A glutamine sits partway along a helix of the DUF6673 family protein from Abiotrophia defectiva, a polar side chain just one turn from an oily methionine and isoleucine. This mixed surface is our target, and the binder is a nanobody. Every structure and binding effect described here is calculated, with nothing measured at the bench.

The target sequence: MKAIKIKSTTMPINFEDDNGNIVLSFEFSKDDKSIKKLTEVQETMIKEVEAVLKTDKEPETLETAKKALEKAFDSLLGKGAFTKIYALNKSIFICMQYLVAVVDSIIEEITNERETQLMGKYTNLA

The starting nanobody: DVQLVESGGGLVQPGGSLRLSCAASESIIRLYLLAWYRQGPGEQRELVAVINLLGDTVYADSVKGRFTISRDNAKNMVYLLMSNLRPEDTAVYYCNRYFSTPWGQGTQVTVSS

Folding the sequences together gives this model.
């Protein structure tokens, strides 16, 4: 009797200090629901960039950006994630940079897995 | 590792137009937030425009209504169309993934006074 092993769909998201020590770690699930959240976060990232680029209404703009970042990080990495990430630097601008880095890492992981599978297929056939 | 190379800069009169190009080495670039930055003489590098994978765009207030960022995914290209140029637009322009390093050499835009 053969059993079908359940595949892991999680990837770690790590924040490191200058020495390479992990100071925060989260997990991102690569299931269909989580990939949909990634798309929604990218739409939100444009609004966050727009808020940073405005030259007036800075207190309202920063609060709006902070709420958008909280929603984005917590949607991707779980409830409370933004609070922990914000505490690293207490800077909305740096947290936007962190959000971009997290999204880019997820995209690279997902894309590399698909390309590796395709290249393996062609290599085995050749 | 995606490489981005800027081109299309030059000397232009006030009120003129210029289109900058950014060539990507790989098609994966279509999945990223892409941006144009600029750095004027003695100034800090500043964000000018951003475009996401869906084609949504955001502009700095100083260029809004005059500059247009666009992308051609089939050619792995990003463009910055600059219209109604002013002397204060004089800068080296850089294309990159939003908040990414390293930076390319950029392309010089000079608007004559």
């Amino acid at each position: 009797m053969k059993a079908i092993k359940i595949k892991s769909t999680t990837m770690p998201i790590n924040f490191e200090d200058d020495n390479g020590n992990i100071v925060l770690s989260f997990e991102f699930s690569k299931d269909d629901k989580s990939i949909k959240k990634l798309t929604e976060v990218q739409e939100t990232m444009i609004k966050e960039v727009e808020a940073v680029l405005k030259t007036d209404k800075e207190p309202e703009t920063l609060e709006t950006a902070k709420k958008a970042l909280e929603k984005a990080f917590d949607s991707l990495l779980g409830k409370g994630a933004f609070t922990k990430i914000y505490a690293l630097n207490k800077s909305i601008f740096i947290c936007m940079q962190y959000l971009v880095a997290v999204v880019d890492s997820i995209i690279e992981e997902i894309t590399n897995e698909r390309e590796t599978q395709l290249m393996g297929k062609y290599t085995n056939l050749a | 590792d995606v490489q981005l190379v800027e081109s299309g800069g030059g000397l232009v009169q006030p009120g003129g137009s210029l289109r900058l190009s950014c060539a990507a080495s790989e098609s994966i670039i279509r999945l990223y937030l892409l941006a144009w930055y600029r750095q004027g003489p003695g100034e800090q590098r500043e964000l000018v425009a951003v475009i996401n994978l869906l084609g949504d765009t955001v502009y700095a207030d100083s260029v809004k209504g005059r500059f247009t960022i666009s992308r051609d995914n089939a050619k792995n290209m990003v463009y910055l169309l600059m219209s109604n140029l002013r002397p204060e637009d004089t800068a080296v322009y850089y294309c990159n993934r939003y908040f990414s390093t390293p930076w390319g050499q950029g392309t010089q835009v000079t608007v004559s006074s």

Numbering runs sequentially along each chain, with no antibody scheme. The glutamine is the target's Gln42. The nanobody's CDR2 loop lies along that helix, CDR3 reaches the target's stretch from Gln97 to Glu108, and CDR1 spans the two. Each candidate carries substitutions in the best nanobody so far, called the parent.

We begin with Asp56 to Ser in CDR2, where the aspartate rests against the target's Ile46. When serine is introduced, predicted binding improves. Ser56 keeps that contact and adds a hydrogen bond to the target's Glu43, while the nanobody's Arg97 gains a salt bridge to the target's Asp104. A neutral hydroxyl probably suits a neighboring glutamate better than another negative charge does. This becomes the parent.

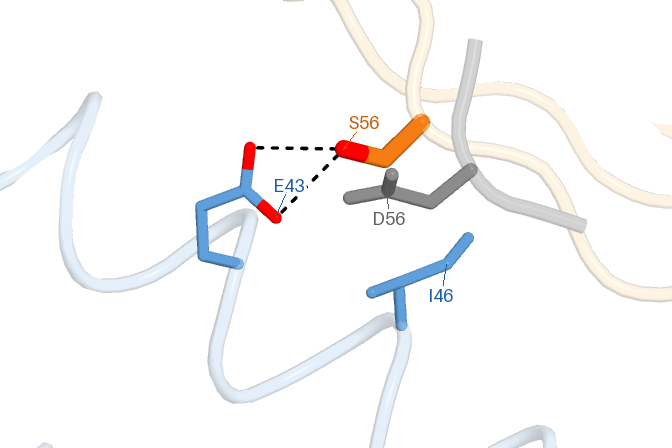
Asp56 to Ser beside the target's Glu43 and Ile46, with the old side chain in gray, the new one in orange and target residues in blue. Only one of the repeated predictions is pictured each time, with dashes for its possible hydrogen bonds; only those that persist from model to model count as bonds in the text.

Next come Ser56 to Val and Tyr59 to Phe. The serine bonds to the target's Glu43, and the tyrosine only grazes the target's Leu53. The pair yields a binder predicted to grip far less firmly than the parent, with no reliable placement on the target. Both substitutions remove a hydroxyl, and valine cannot make the serine's hydrogen bond, though their effects cannot be separated.

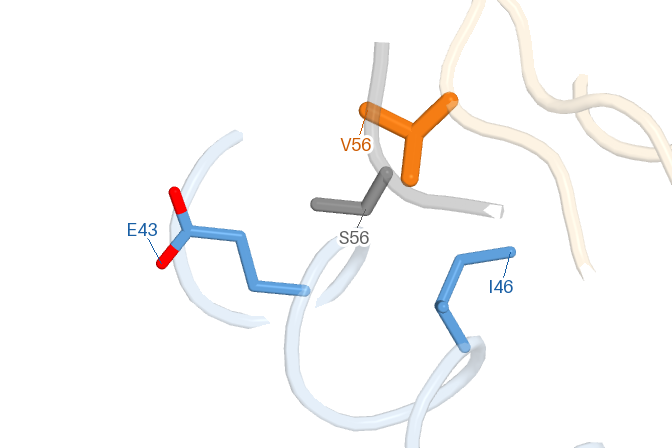
Ser56 to Val near the target's Glu43 and Ile46.

Tyr32 to Trp enlarges a CDR1 ring that lies against the target's Asp104 and Ile107. Predicted binding is impaired. The tryptophan reaches widely, touching the target's Val41, Gln42, Met45, Val100, Val103 and Ile107 and bonding to Asp104. But the nanobody shifts: its Ile28 leaves the target's Ile107 and Thr111, and its Leu31 loses a backbone hydrogen bond to Gln42. The larger ring seems to win contacts at its neighbors' expense, so tyrosine stays.

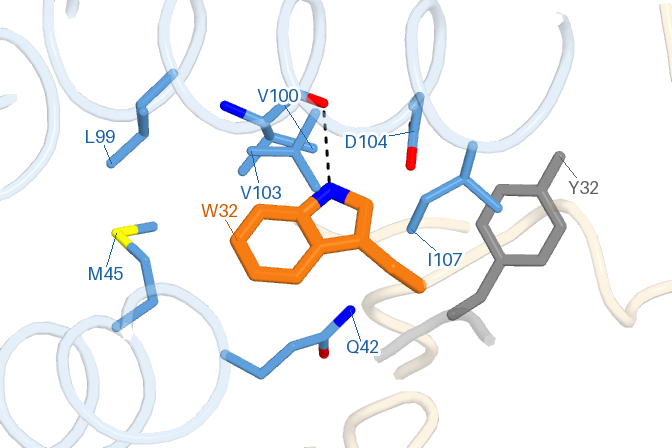
Tyr32 to Trp among the target's Gln42, Met45, Val100, Asp104 and Ile107.

Val50 to Phe and Asn52 to Tyr put two rings into CDR2. The valine touches the target's Ile46 and Val49, and the asparagine hydrogen-bonds to the backbone of its Gln42. With both introduced, predicted binding declines steeply, and no convincing complex emerges. There may be too little room for rings so close to the helix.

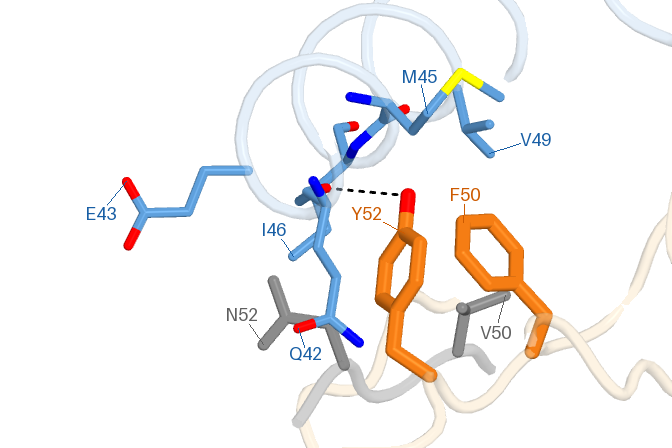
Val50 to Phe and Asn52 to Tyr facing the target's Gln42, Ile46 and Val49.

In CDR1, a candidate combines Leu31 to Phe with Leu33 to Tyr. Leu31 meets the target's Ile107 and bonds through its backbone to Gln42, while Leu33 lies on the target's Gln42 and Met45. The expected grip is much weaker, and the binding position is uncertain. Crowding by either rigid ring is plausible.

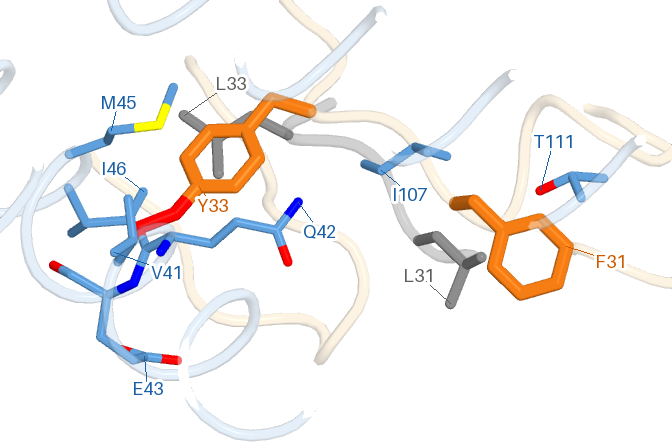
Leu31 to Phe and Leu33 to Tyr near the target's Gln42, Met45 and Ile107.

Tyr32 to Asp and Tyr98 to Asn replace the rings covering, respectively, the target's Asp104 and Ile107 and its Val49 and Val100. Modelled binding is severely impaired, leaving no trustworthy arrangement. Small polar groups would cover these hydrophobic residues poorly, and the new aspartate could repel the target's Asp104.

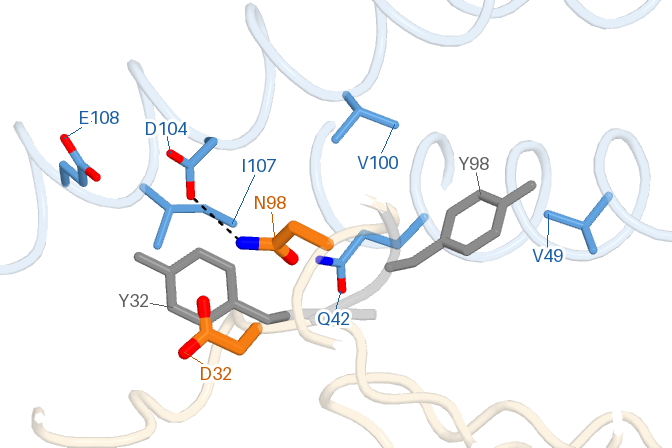
Tyr32 to Asp and Tyr98 to Asn with the target's Val49, Val100, Asp104 and Ile107.

Another candidate pairs Leu54 to Ile in CDR2 with Phe99 to Leu in CDR3. The leucine touches the target's Thr39 and Glu43, and the phenylalanine its Phe93, Gln97 and Val100. When these enter the parent, predicted binding improves greatly. Ile54 keeps the same partners, and Leu99 trades the target's Phe93 for Met96. The nanobody's Asn52 and Leu53 gain contacts along the Gln42 helix, although a few others slip away. The binder may be seating more comfortably, but neither substitution can claim the credit alone. Both are carried forward.

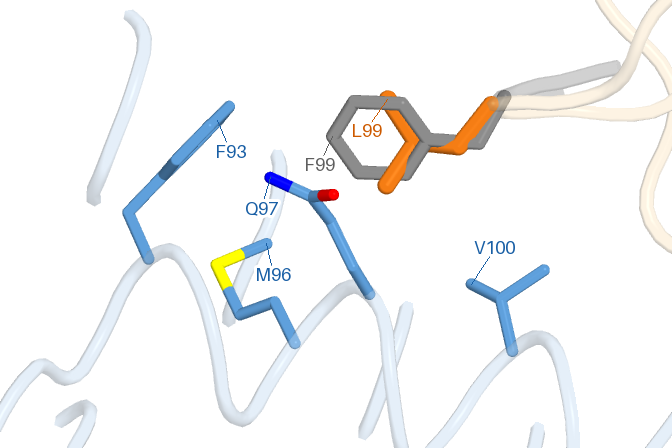
Phe99 to Leu beside the target's Phe93, Met96, Gln97 and Val100.

Leu33 to Pro comes with Val58 to Gly. The leucine now rests on the target's Met45 and Ile46, and the valine on its Ile46, Val49 and Glu50. This yields a binder expected to hold far less firmly, with no dependable fit. Proline constrains the backbone and glycine loosens it, so altered loop shape could matter as much as lost packing.

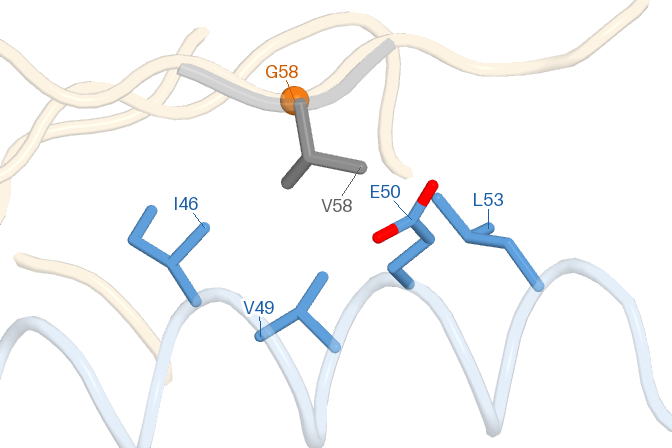
Val58 to Gly, overlaid on the parent's pose, with the target's Ile46, Val49, Glu50 and Leu53.

Leu31 to Thr and Val50 to Ala shorten side chains that touch the target's Ile107 and Ile46, respectively. Predicted binding suffers badly. In a shifted complex, Thr31 merely brushes the target's Asp104, without the backbone bond to Gln42, and Ala50 hardly reaches Ile46 and Val49. The nanobody's Ile28 also loses its hold. The shorter side chains probably leave hydrophobic surface poorly covered.

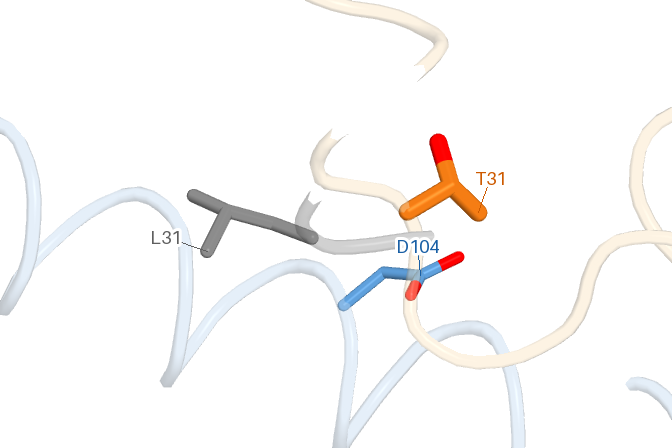
Leu31 to Thr near the target's Asp104, with the parent overlaid on the candidate's pose.

Arg97 to Asn changes the CDR3 residue that forms salt bridges with the target's Asp104 and Glu108. When it is introduced, computed binding declines sharply. The asparagine only skims the target's Val100 and Asp104, the nanobody moves, and its Ile28 and Leu31 lose contacts. Since this substitution comes alone, it is good evidence that the acidic patch favors a long, positively charged partner.

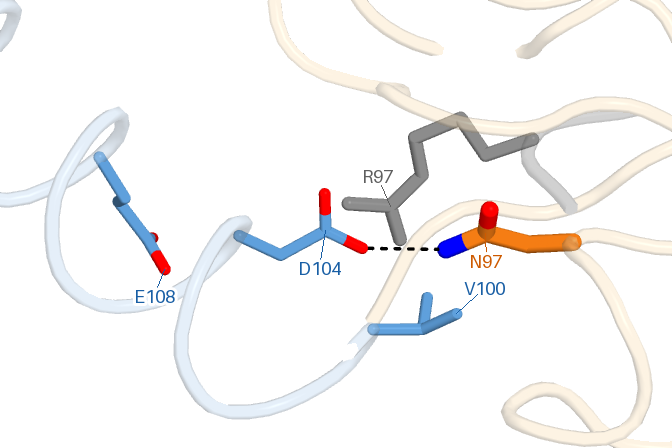
Arg97 to Asn opposite the target's Val100, Asp104 and Glu108.

Asn52 to Arg and Leu53 to Phe alter nanobody neighbors that both hydrogen-bond with the target's Gln42. The asparagine also touches the target's Ile46, and the leucine its Thr39. The result is predicted to grip much less firmly and has no well-defined position. Added bulk may push the loop beyond the close approach these bonds need.

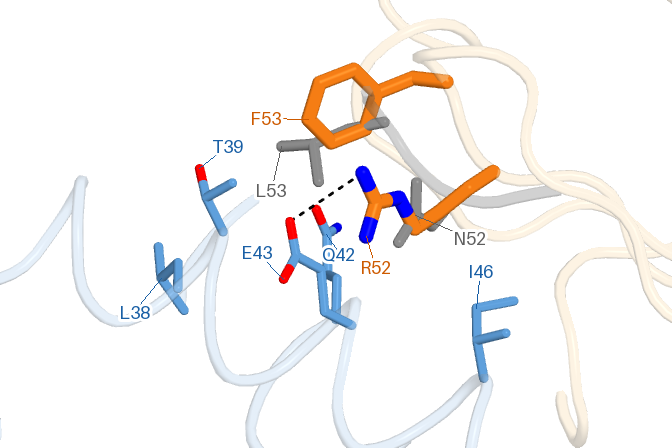
Asn52 to Arg and Leu53 to Phe along the target's Thr39, Gln42, Glu43 and Ile46.

Leu31 to Met and Asn52 to Lys replace another pair of hydrogen-bond partners of the target's Gln42, which also contact its Ile107 and Ile46. Expected binding is heavily impaired, and the docking is unreliable. Methionine is a mild exchange, which casts suspicion on the long, charged lysine, but the candidate does not isolate it.

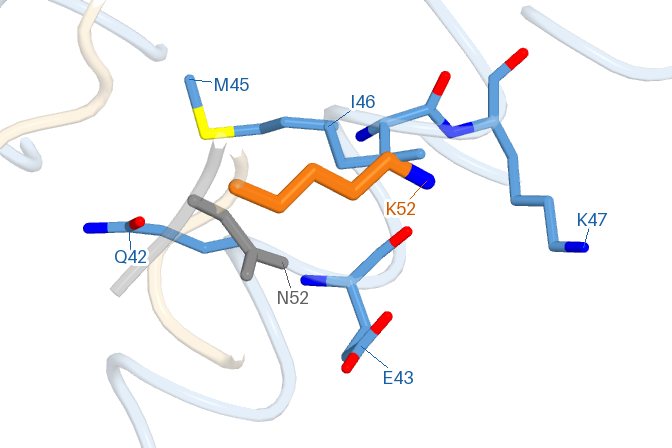
Asn52 to Lys, overlaid on the parent's pose, near the target's Gln42, Glu43, Ile46 and Lys47.

Tyr32 to Phe removes a hydroxyl near the target's Asp104 and Ile107, and Leu33 to Val shortens the side chain on its Met45 and Ile46. With these in place, predicted binding falls a long way, and no credible complex forms. The tyrosine's hydroxyl may matter beside the acidic patch, or valine may be too short to reach the helix.

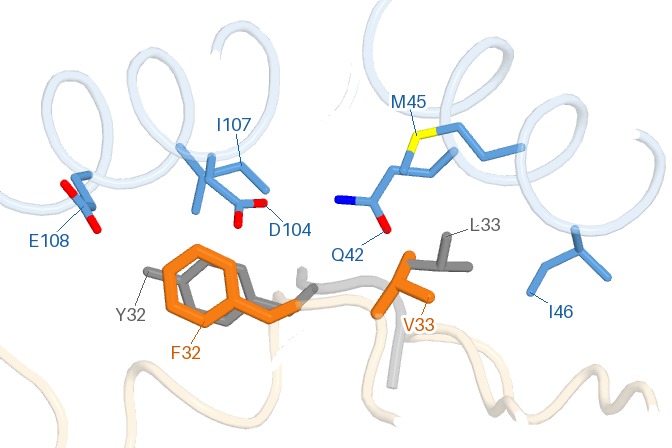
Tyr32 to Phe and Leu33 to Val with the target's Met45, Ile46, Asp104 and Ile107.

Leu53 to Ser is paired with Tyr98 to Trp. The leucine lies on the target's Thr39 and Gln42, and the tyrosine spans its Val49 and Val100. Together they yield a far weaker modelled grip. Ser53 still hydrogen-bonds to Gln42 but gives up the leucine's packing, and Trp98 keeps only Val49. Lost packing at either place could be responsible, and the larger ring does not bring wider coverage.

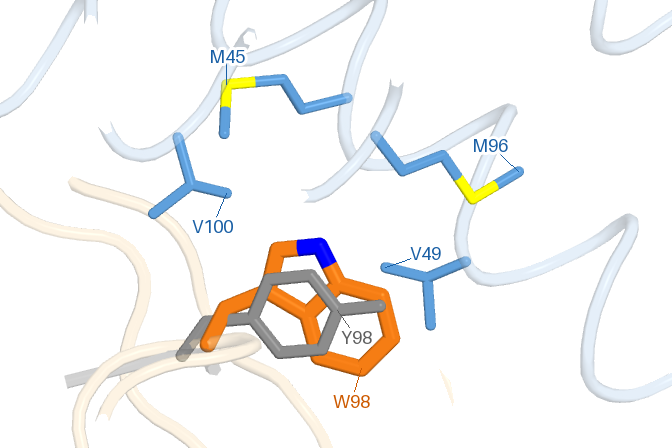
Tyr98 to Trp among the target's Met45, Val49, Met96 and Val100.

Leu31 to Phe and Tyr32 to Trp now appear together, replacing residues that both touch the target's Ile107. Predicted binding is greatly impaired. The tryptophan again spreads between the helices and the nanobody again shifts, leaving Phe31 scarcely touching the target's Asp104. The nanobody's Arg30 finds a salt bridge to the target's Glu108, but this apparently cannot repay the contacts lost by its Ile28 and Asn52.

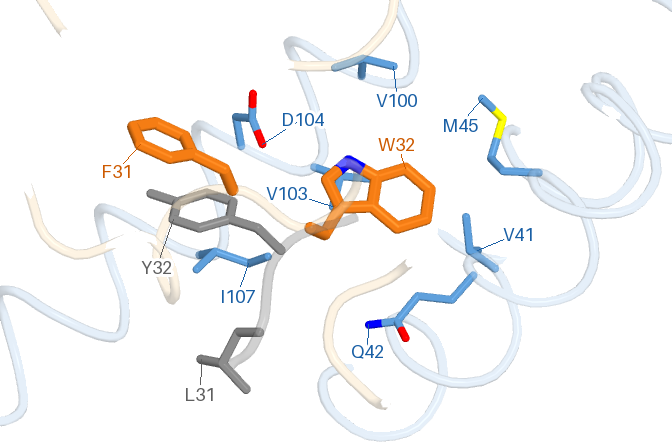
Leu31 to Phe and Tyr32 to Trp near the target's Gln42, Met45, Val100, Asp104 and Ile107.

Leu33 to Met comes with Val58 to Ala. The leucine contacts the target's Met45 and Ile46, and the valine its Ile46, Val49 and Glu50. When the pair is introduced, predicted binding improves. Met33 keeps both partners and adds the target's Gln42. Ala58 lets go of Ile46, which the nanobody's Ser56 touches once more. A flexible methionine and a smaller side chain at 58 may let the loops settle around the helix, though their shares are unknown. This is the new parent.

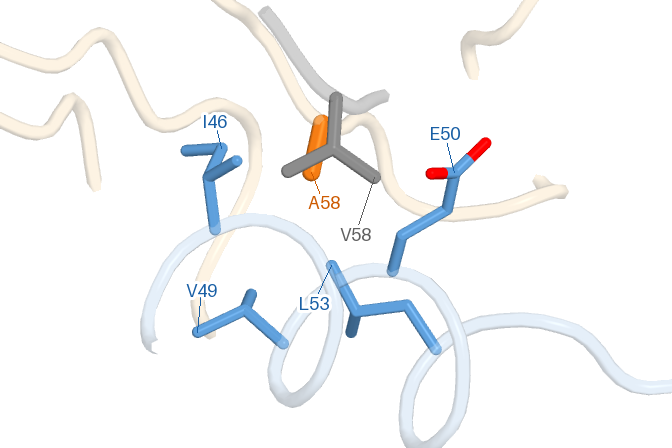
Val58 to Ala beside the target's Ile46, Val49, Glu50 and Leu53.

Ser56 to Lys and Ala58 to Glu add charges where the serine meets the target's Glu43 and Ile46 and the alanine its Val49 and Glu50. The binder is expected to grip far less firmly, and its placement is doubtful. Lysine might in principle pair with the target's Glu43, but both newcomers are long, and the glutamate would face a like charge in Glu50.

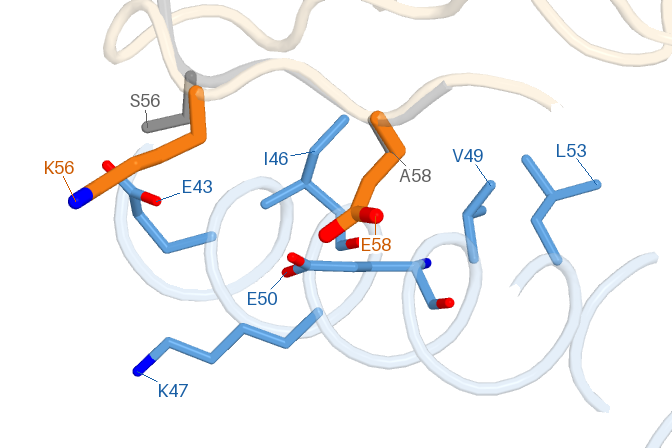
Ser56 to Lys and Ala58 to Glu, overlaid on the parent's pose, near the target's Glu43, Ile46, Val49 and Glu50.

Met33 to Thr changes the side chain lying across the target's Gln42, Met45 and Ile46. Computed binding is drastically impaired, with no stable answer for where the nanobody sits. Threonine is short, branched and partly polar, so it probably cannot fill this space. The earlier candidates with valine, proline or tyrosine here fit a preference for a long, pliable, nonpolar chain.

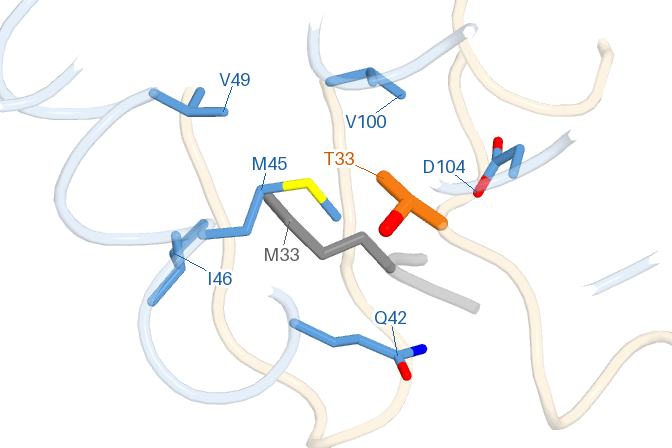
Met33 to Thr facing the target's Gln42, Met45 and Ile46.

Thr57 to Ser trims a CDR2 residue in only glancing contact with the target's Ile46. When it is introduced, predicted binding holds about steady. Serine touches just as lightly, suggesting that the missing methyl group contributes little. The parent is kept.

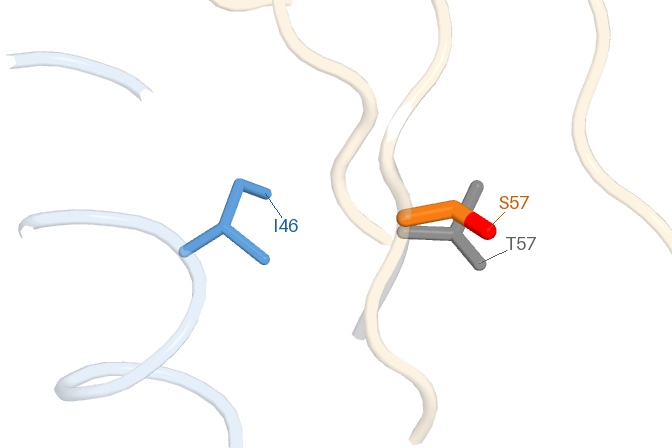
Thr57 to Ser near the target's Ile46.

The best design overall carries Leu33 to Met, Leu54 to Ile, Asp56 to Ser, Val58 to Ala and Phe99 to Leu. It is predicted to bind far better than the starting nanobody, through a confidently modelled interface.

Its sequence: DVQLVESGGGLVQPGGSLRLSCAASESIIRLYMLAWYRQGPGEQRELVAVINLIGSTAYADSVKGRFTISRDNAKNMVYLLMSNLRPEDTAVYYCNRYLSTPWGQGTQVTVSS

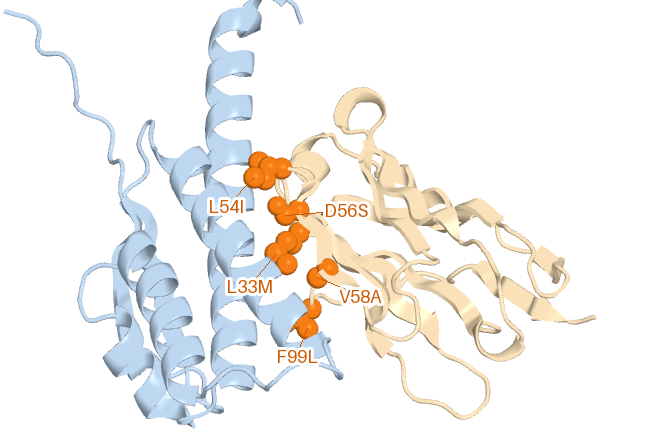
The final complex, with the target in pale blue, the nanobody in pale orange and side chains that differ from the start as orange spheres.

The predictions favor a binder that sits close against the Gln42 helix. The nanobody's Leu31, Asn52 and Leu53 hydrogen-bond with that target residue, while Met33, Val50 and Ala58 cover the strip running from the target's Met45 to Val49. Binder position 33 appears to need a long, flexible hydrophobe, and position 56 a small neutral partner for the target's Glu43, with Ile54 packing alongside.

On the other helix, the predictions favor arginine at binder position 97 for the target's Asp104 and Glu108. The nanobody's Ile28, Leu31 and Tyr32 cover the target's Ile107, and its Tyr98 and Leu99 cover Val100. The clearest things to avoid, each tested alone, are asparagine at binder position 97, threonine at 33 and tryptophan at 32. Paired substitutions also caution against bulk at 52, long charged residues at 56 and 58, and trading hydrophobic cover for small polar groups.